Scientist: The target is a YhcH/YjgK/YiaL family protein.

Target sequence: MIIDALATAARNPLYPAALRQMLTTILEHRPENLPAGRYQVQGDQMFFNVVEGETRPLASQKPEFHRQYLDVHIVLEGHEVIGAGVAGPEPTLSEPFNAAHDIGFCPAIPGETQIHLQPGELAVIFPGELHRPMSTCQAPAALRKIVAKIDRALLG

Starting minibinder: MKEILEKIRKDWKEGLEIYEEQGYQVGSREVEINSPDTNAEKMEIHAFSSKEGLKLQVVLKDKEGKEVVFTLSKEDFEKELEKILKEKLKELQ

Co-folded model of the target and the binder:
Amino acid sequence: MIIDALATAARNPLYPAALRQMLTTILEHRPENLPAGRYQVQGDQMFFNVVEGETRPLASQKPEFHRQYLDVHIVLEGHEVIGAGVAGPEPTLSEPFNAAHDIGFCPAIPGETQIHLQPGELAVIFPGELHRPMSTCQAPAALRKIVAKIDRALLG
Amino acid sequence: MKEILEKIRKDWKEGLEIYEEQGYQVGSREVEINSPDTNAEKMEIHAFSSKEGLKLQVVLKDKEGKEVVFTLSKEDFEKELEKILKEKLKELQ
């Protein structure tokens, strides 16, 4: 996983070209006023959504993971906590993996770290990394964010 | 058309429940269209959360890259998709 700032992250030469392209494209859209919806960057392999919702207590959120896509979570307005864990052996699933939606669930995140994101901050969650986003350690509050998806095949 | 709608309903029934339960909704599915009644080749459905609730963006594509894009509320997706889809497929002709 990666934690970074949207304004400067695309300049990091250590990042894969697809990640830098995604971040550059998002900045070019001027996301502070972008309507909720889906925005295509490169077909089905690279896209992002502007989403609006409300945070929920961290303990109420089911840990999830993906197999095909990596996530970039970018806070635009409000504050987000993401409970996260490093990649390891795939956990015992709470329910069968949903291939149609590229999502699996499990009961817990071993060694869970809380990622606290302010507006303009981002977290990259790689395939297999357990996470529970849309969370708060305080009262539920409005959150406006980007969720970007990059097909792992583009990472080389 | 009936086969396409049945596949969409099957694929998205569980997905919509997952997305509502988690409190944010970003998901995508593709369906091939194989119908002599339209030039459409593919349908993409993208779910996302908005201030007005869950929305589903539908993208209809033909072989030449022409697109028709529209967005539905969850309610219209569940209740009115067939009617709306028939109208939108005509726009690709």

Every structure and outcome here is a computed prediction, untested by experiment.

The first round mutates the binder with Gln22Val/Ser50Tyr/Lys51Tyr. What happens?

Colleague: Gln22, in helix 1, hydrogen-bonds to target Gln61, Lys62 and Glu64 and rests against Phe105. In a loop, Ser50 grazes the target and Lys51's backbone bonds to target Glu52. The variant ranks far lower and is dropped. It has no reliable pose, so losing glutamine's side-chain bonds is only a possible cause.

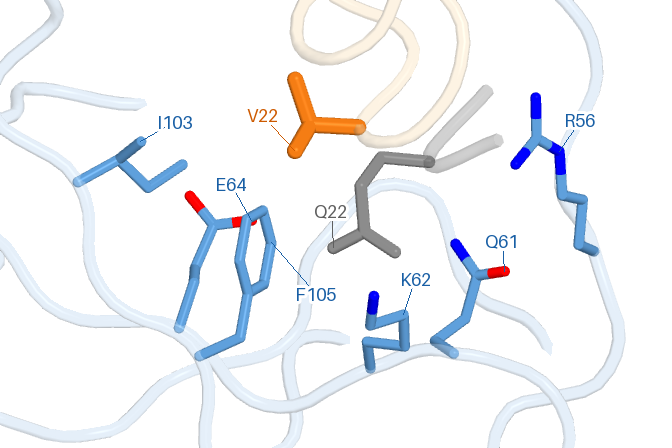
Gln22Val near target Gln61, Lys62, Glu64 and Phe105, with the old side chain gray, the new orange and target residues blue. Dashes in these pictures mark polar contacts in a single prediction; the text follows the consensus of the predictions, so the two can differ.

Scientist: What about Trp12Gln/Ile18Leu/Val26Ser?

Colleague: In helix 1, Trp12 touches target His101, and Ile18 meets target Asn98, Ile103 and Phe105. Loop residue Val26 lies against target Asn49, Val147 and Lys149. Predicted affinity decreases. Gln12 loses contact, Leu18 keeps only target Phe105, and Ser26 only Asn49, now with a hydrogen bond. Thinner hydrophobic packing may be responsible.

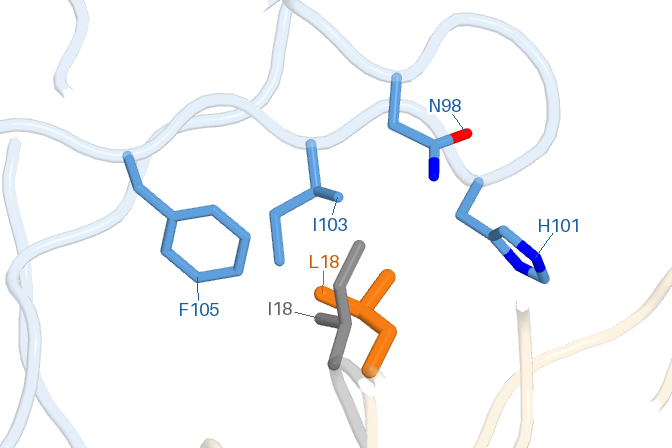
Ile18Leu beside target Asn98, Ile103 and Phe105.

Scientist: And Glu44Ile/His46Asn/Lys51Arg?

Colleague: On strand 2, Glu44 sits near the like-charged target Asp44, and His46 hydrogen-bonds to target Arg38. Lys51 contacts target Glu52. The ranking hardly moves, so the starting sequence remains the working design. Ile44 touches target Asp44, Arg51 adds a salt bridge to target Glu52, and Asn46 bonds to target Asn49 instead of Arg38. Gains and losses may cancel.

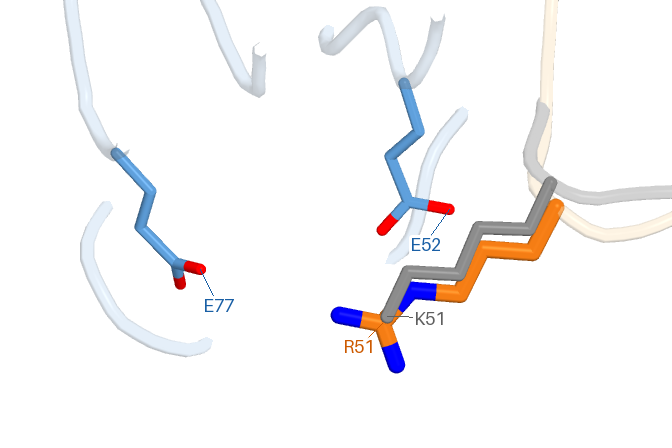
Lys51Arg with target Glu52 and Glu77.

Scientist: How does Glu17Lys/Ser28Phe fare?

Colleague: Glu17, in helix 1, has no stable contact, while Ser28, on strand 1, brushes target Arg38, Phe47 and Ala100. This is a predicted gain and becomes the working design. Phe28 settles against target Asp44 and Phe47, and Lys17 finds no steady partner. Either the added packing or the charge reversal could contribute.

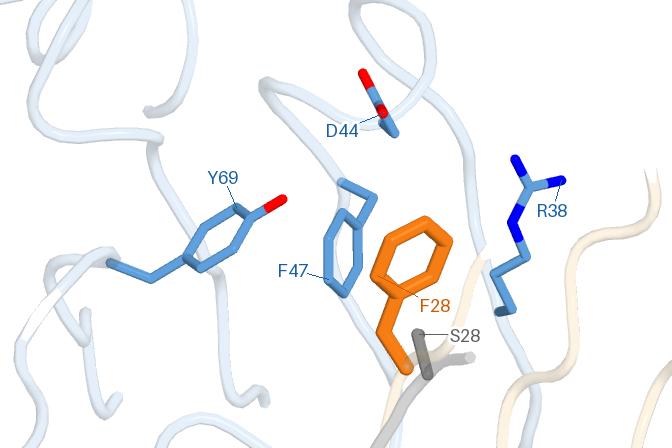
Ser28Phe near target Arg38, Asp44 and Phe47.

Scientist: What does His46Ile/Lys61Arg do?

Colleague: His46 both leans on and hydrogen-bonds to target Arg38. Lys61, on strand 3, skims target Gln40. Predicted binding is much weaker. Ile46 keeps the packing but cannot form that bond, while Arg61 stays peripheral. That suggests the histidine's polar contact matters, though its mutation is not isolated.

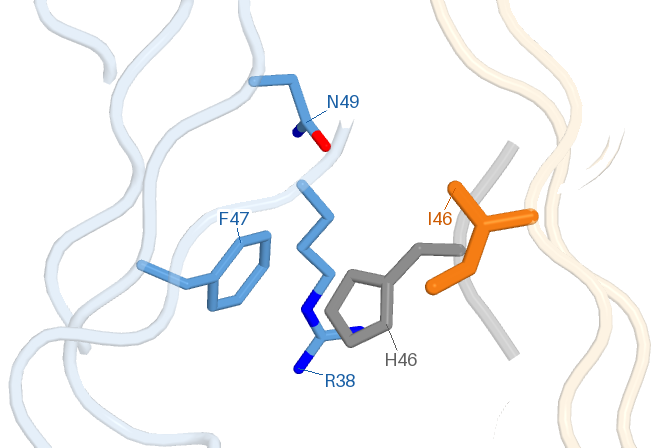
His46Ile beside target Arg38, Phe47 and Asn49.

Scientist: And a round with Glu14Leu/Lys61Gln?

Colleague: Glu14, in helix 1, lies near another acid, target Glu95, and Lys61 just reaches target Gln40. The calculation disfavors the pair. Leu14 rests on target Asn98 and His101, Gln61 loses contact, and binder Tyr24 leaves target Val147. Those losses may outweigh the new packing, but the contacts offer no clear explanation.

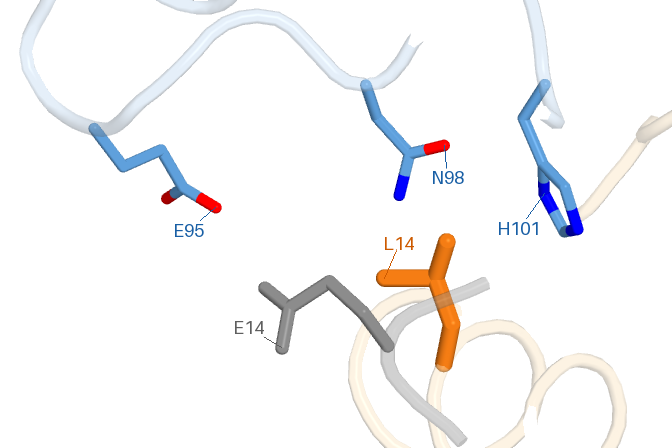
Glu14Leu with target Glu95, Asn98 and His101.

Scientist: What comes of Glu14Tyr/Tyr24Val/Lys51Arg?

Colleague: Loop residue Tyr24 hydrogen-bonds to target Glu64 and lies against Pro133, Met134 and Val147. Glu14 and Lys51 still neighbor target Glu95 and Glu52, respectively. The result is a predicted loss. Tyr14 gains packing and Arg51 forms salt bridges with target Glu52 and Glu77, but Val24 touches only target Val51 and Met134. Removing Tyr24's ring and hydroxyl plausibly costs more than those additions return.

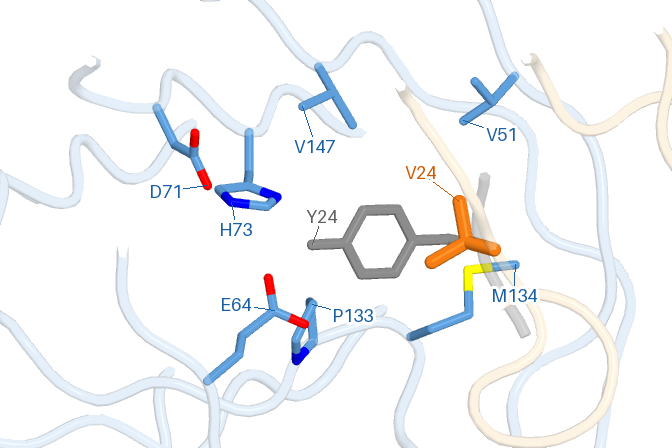
Tyr24Val among target Val51, Glu64, Pro133, Met134 and Val147.

Scientist: How about Arg29Trp/Glu44Tyr?

Colleague: Arg29, on strand 1, contacts target Ala100, and Glu44 grazes target Arg38. Predicted affinity decreases sharply. Trp29 shifts to target His101, and Tyr44 has no stable partner. Binder Tyr24 loses target Pro133, and binder Phe28 loses target Asp44, so the bulky rings may unsettle packing elsewhere.

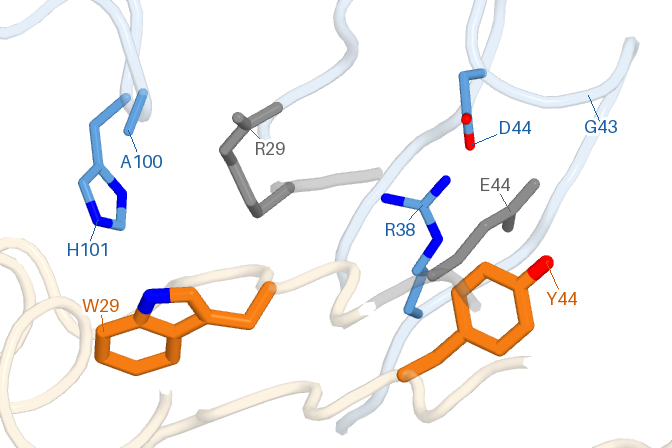
Arg29Trp/Glu44Tyr near target Arg38, Asp44, Ala100 and His101.

Scientist: And Gln25Phe/Arg29Glu/Ala47Ser?

Colleague: Loop residue Gln25 lacks a steady contact, Arg29 touches target Ala100, and Ala47, on strand 2, brushes target Asn49. This variant ranks higher, and all three mutations carry forward. Phe25 lies against target His101, the other two keep their contacts, and binder Glu14 gains a hydrogen bond to target Asn98. The new aromatic packing is a plausible contributor.

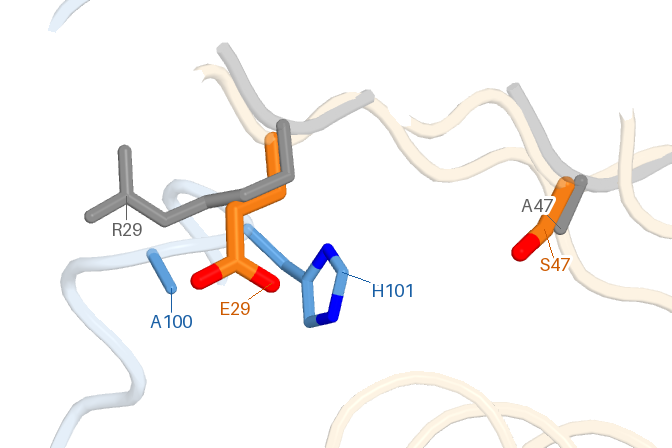
Arg29Glu/Ala47Ser with target Ala100 and His101.

Scientist: What happens with Glu21Asn/Gln22Asn?

Colleague: Both helix 1 residues engage target Lys62, Glu21 through a salt bridge and Gln22 through packing and a hydrogen bond to its backbone. Predicted binding is weaker. The asparagines retain only their own backbone bonds, to target Arg56 and Gln61. Short, neutral side chains appear unable to hold that lysine.

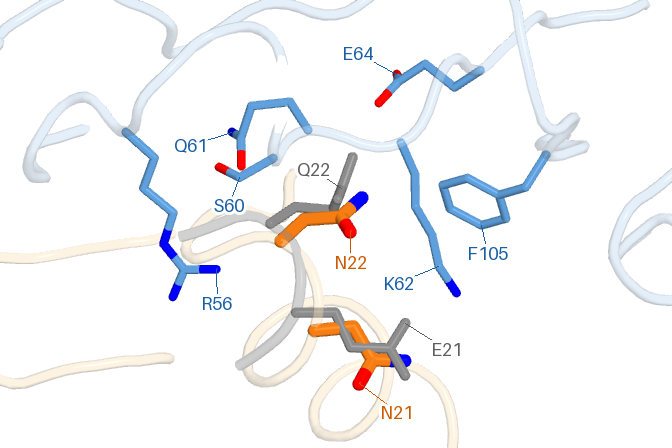
Glu21Asn/Gln22Asn beside target Arg56, Gln61 and Lys62.

Scientist: What about Trp12Phe/Phe28Ser?

Colleague: Trp12 by now has no stable contact, and Phe28 sits on target Asp44 and Phe47. The calculation favors this pair, giving a new working design. Phe12 stays unengaged, while the restored Ser28 hydrogen-bonds to target Arg38. Binder Tyr24 regains target Val147 and binder Ser47's backbone bonds to target Asn49, though some other contacts lapse. The fit may improve overall, and Phe28 looks dispensable despite belonging to an earlier predicted gain.

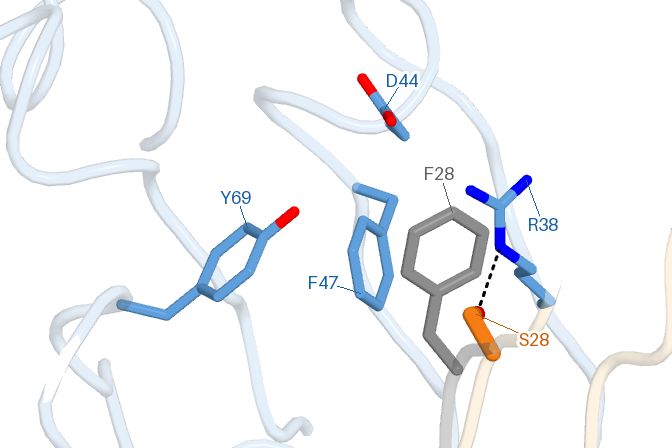
Phe28Ser near target Arg38, Asp44 and Phe47.

Scientist: And Asp11Ser/Gln22Met?

Colleague: Asp11, in helix 1, skims target His101, and Gln22's side chain bonds to the backbone of target Lys62. The variant ranks lower. Ser11 makes no steady contact. Met22 preserves packing against target Lys62 and Phe105 but loses that bond, and binder Tyr24 loses its bond to target Glu64. Similar size probably cannot substitute for the amide.

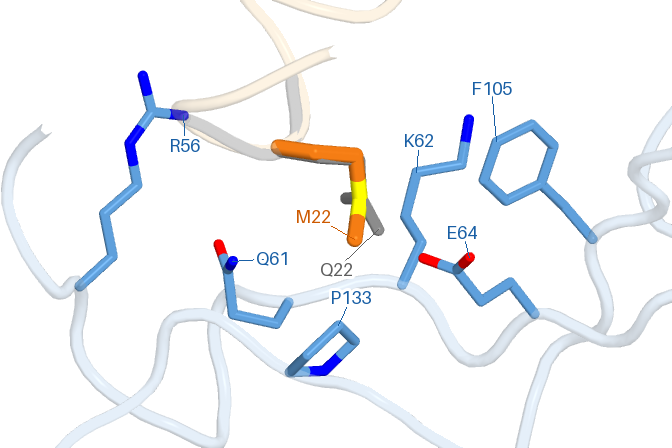
Gln22Met among target Gln61, Lys62, Glu64 and Phe105.

Scientist: How does Asp62Ser/Thr71Ile/Phe77Ile do?

Colleague: These sit on strand 3, strand 4 and helix 2, respectively, and none steadily touches the target. Predicted affinity increases, and all three join the working design. The replacements also lack stable target contacts, so the interface does not explain this. An effect on the binder's own fold is possible.

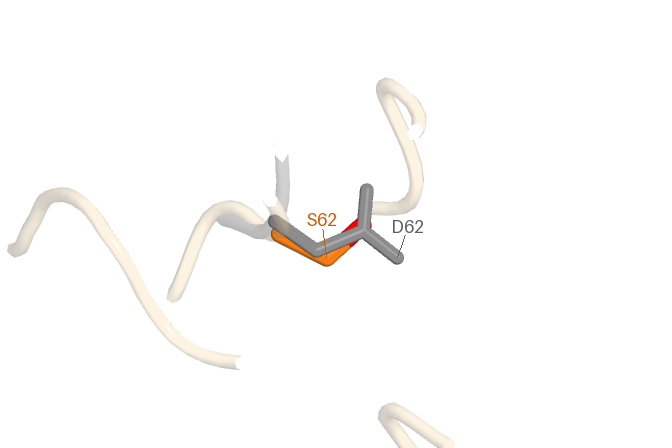
Asp62Ser, with no target residue close enough to draw.

Scientist: What does Phe25Asp/His46Gln give?

Colleague: Phe25 rests on target His101, and His46 bonds to target Arg38. Predicted binding is essentially unchanged, and the working design stays. Asp25 hydrogen-bonds to target His101, while Gln46 touches target Arg38 without bonding. New polar contacts may offset the lost ones.

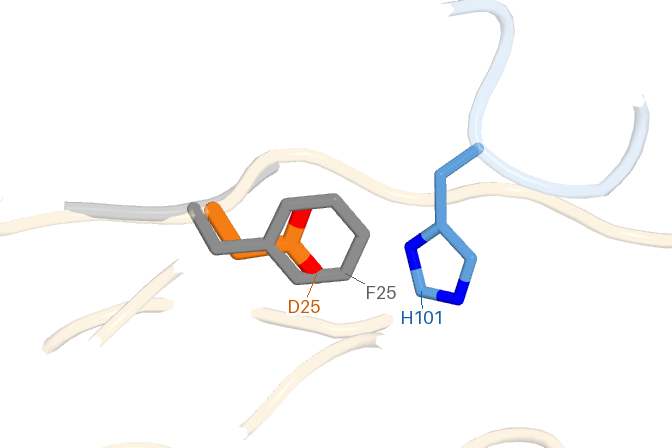
Phe25Asp beside target His101.

Scientist: And Glu14His/Ile18Trp/Gly27His?

Colleague: Ile18 lies against target Phe105. Glu14 grazes target Asn98 and His101, and Gly27, on strand 1, grazes the same histidine. This round brings a large predicted loss. The variant cannot be placed reliably, so crowding by the larger side chains is only a guess.

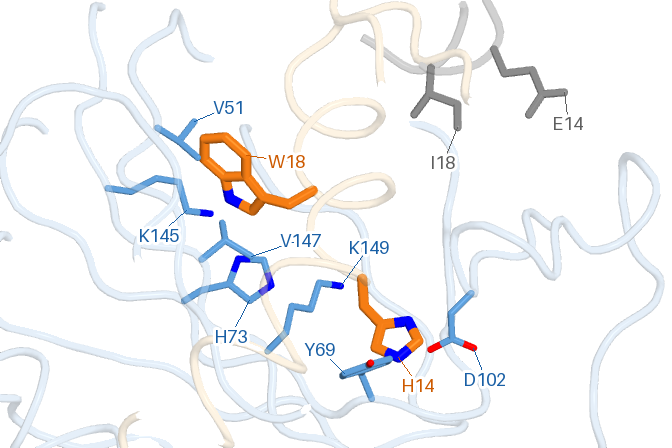
Glu14His/Ile18Trp, with the variant laid onto the earlier design's pose and target Tyr69, His73, Asp102 and Lys149 drawn.

Scientist: What about Gly27Gln/His46Trp/Ser49His?

Colleague: Gly27 brushes target His101, His46 bonds to target Arg38, and Ser49, on strand 2, pairs backbone to backbone with target Glu52. The calculation strongly disfavors the set. Gln27 and His49 add packing against target His101 and Val51, but Trp46 touches target Arg38 without a hydrogen bond. Binder Lys17 also loses a salt bridge that the working design makes with target Glu95. Extra bulk seems a poor exchange for those polar contacts.

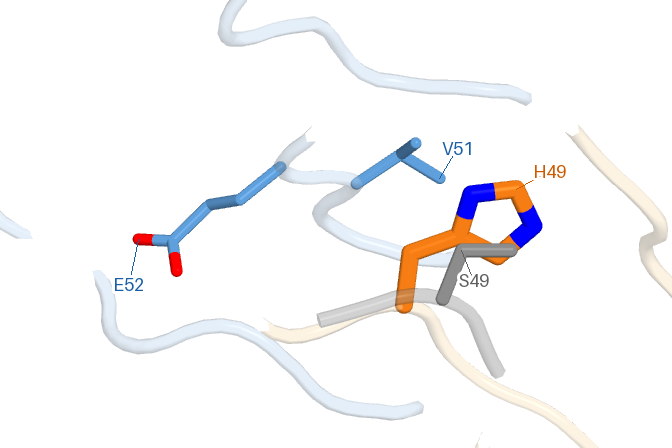
Ser49His with target Val51 and Glu52.

Scientist: Which design is best overall?

Colleague: The working design from the Asp62Ser/Thr71Ile/Phe77Ile round, which ranks far higher than the start and has a confidently predicted interface. It also carries Trp12Phe/Glu17Lys/Gln25Phe/Arg29Glu/Ala47Ser, with position 28 back to serine.

Final sequence: MKEILEKIRKDFKEGLKIYEEQGYFVGSEEVEINSPDTNAEKMEIHSFSSKEGLKLQVVLKSKEGKEVVFILSKEDIEKELEKILKEKLKELQ

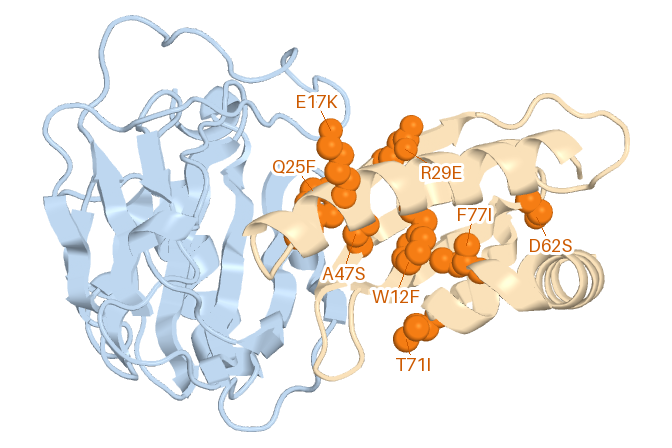
The final complex, with the target pale blue, the binder pale orange and side chains that differ from the start as orange spheres.

Scientist: So what does this target want from a binder?

Colleague: The mutations come in groups, so individual preferences are inferences. The predictions favor glutamine at binder position 22, long and polar enough to bond with target Lys62 and Glu64, and tyrosine at 24, bonding to target Glu64 while covering Pro133, Met134 and Val147. Around them, they favor branched hydrophobic side chains, with Ile18 on target Phe105 and Val26 on target Val147, and complementary charges, with Lys17 facing target Glu95 and Glu21 facing target Lys62. Position 25 appears to accept either phenylalanine or aspartate against target His101.

Along strand 2 and the following loop, binder Ser47, Ser49 and Lys51 make backbone bonds to target Asn49 and Glu52, and binder Phe48 covers target Ala36 and Gly37. Position 46 seems to suit a modest polar side chain beside target Arg38: variants with asparagine or glutamine rank level with histidine, whereas those with isoleucine or tryptophan rank far lower.

The predictions argue against shortening Gln22 or removing its amide, shrinking Tyr24, and adding several bulky residues at once. Extra contacts alone do not ensure stronger predicted binding, especially when existing hydrogen bonds are lost.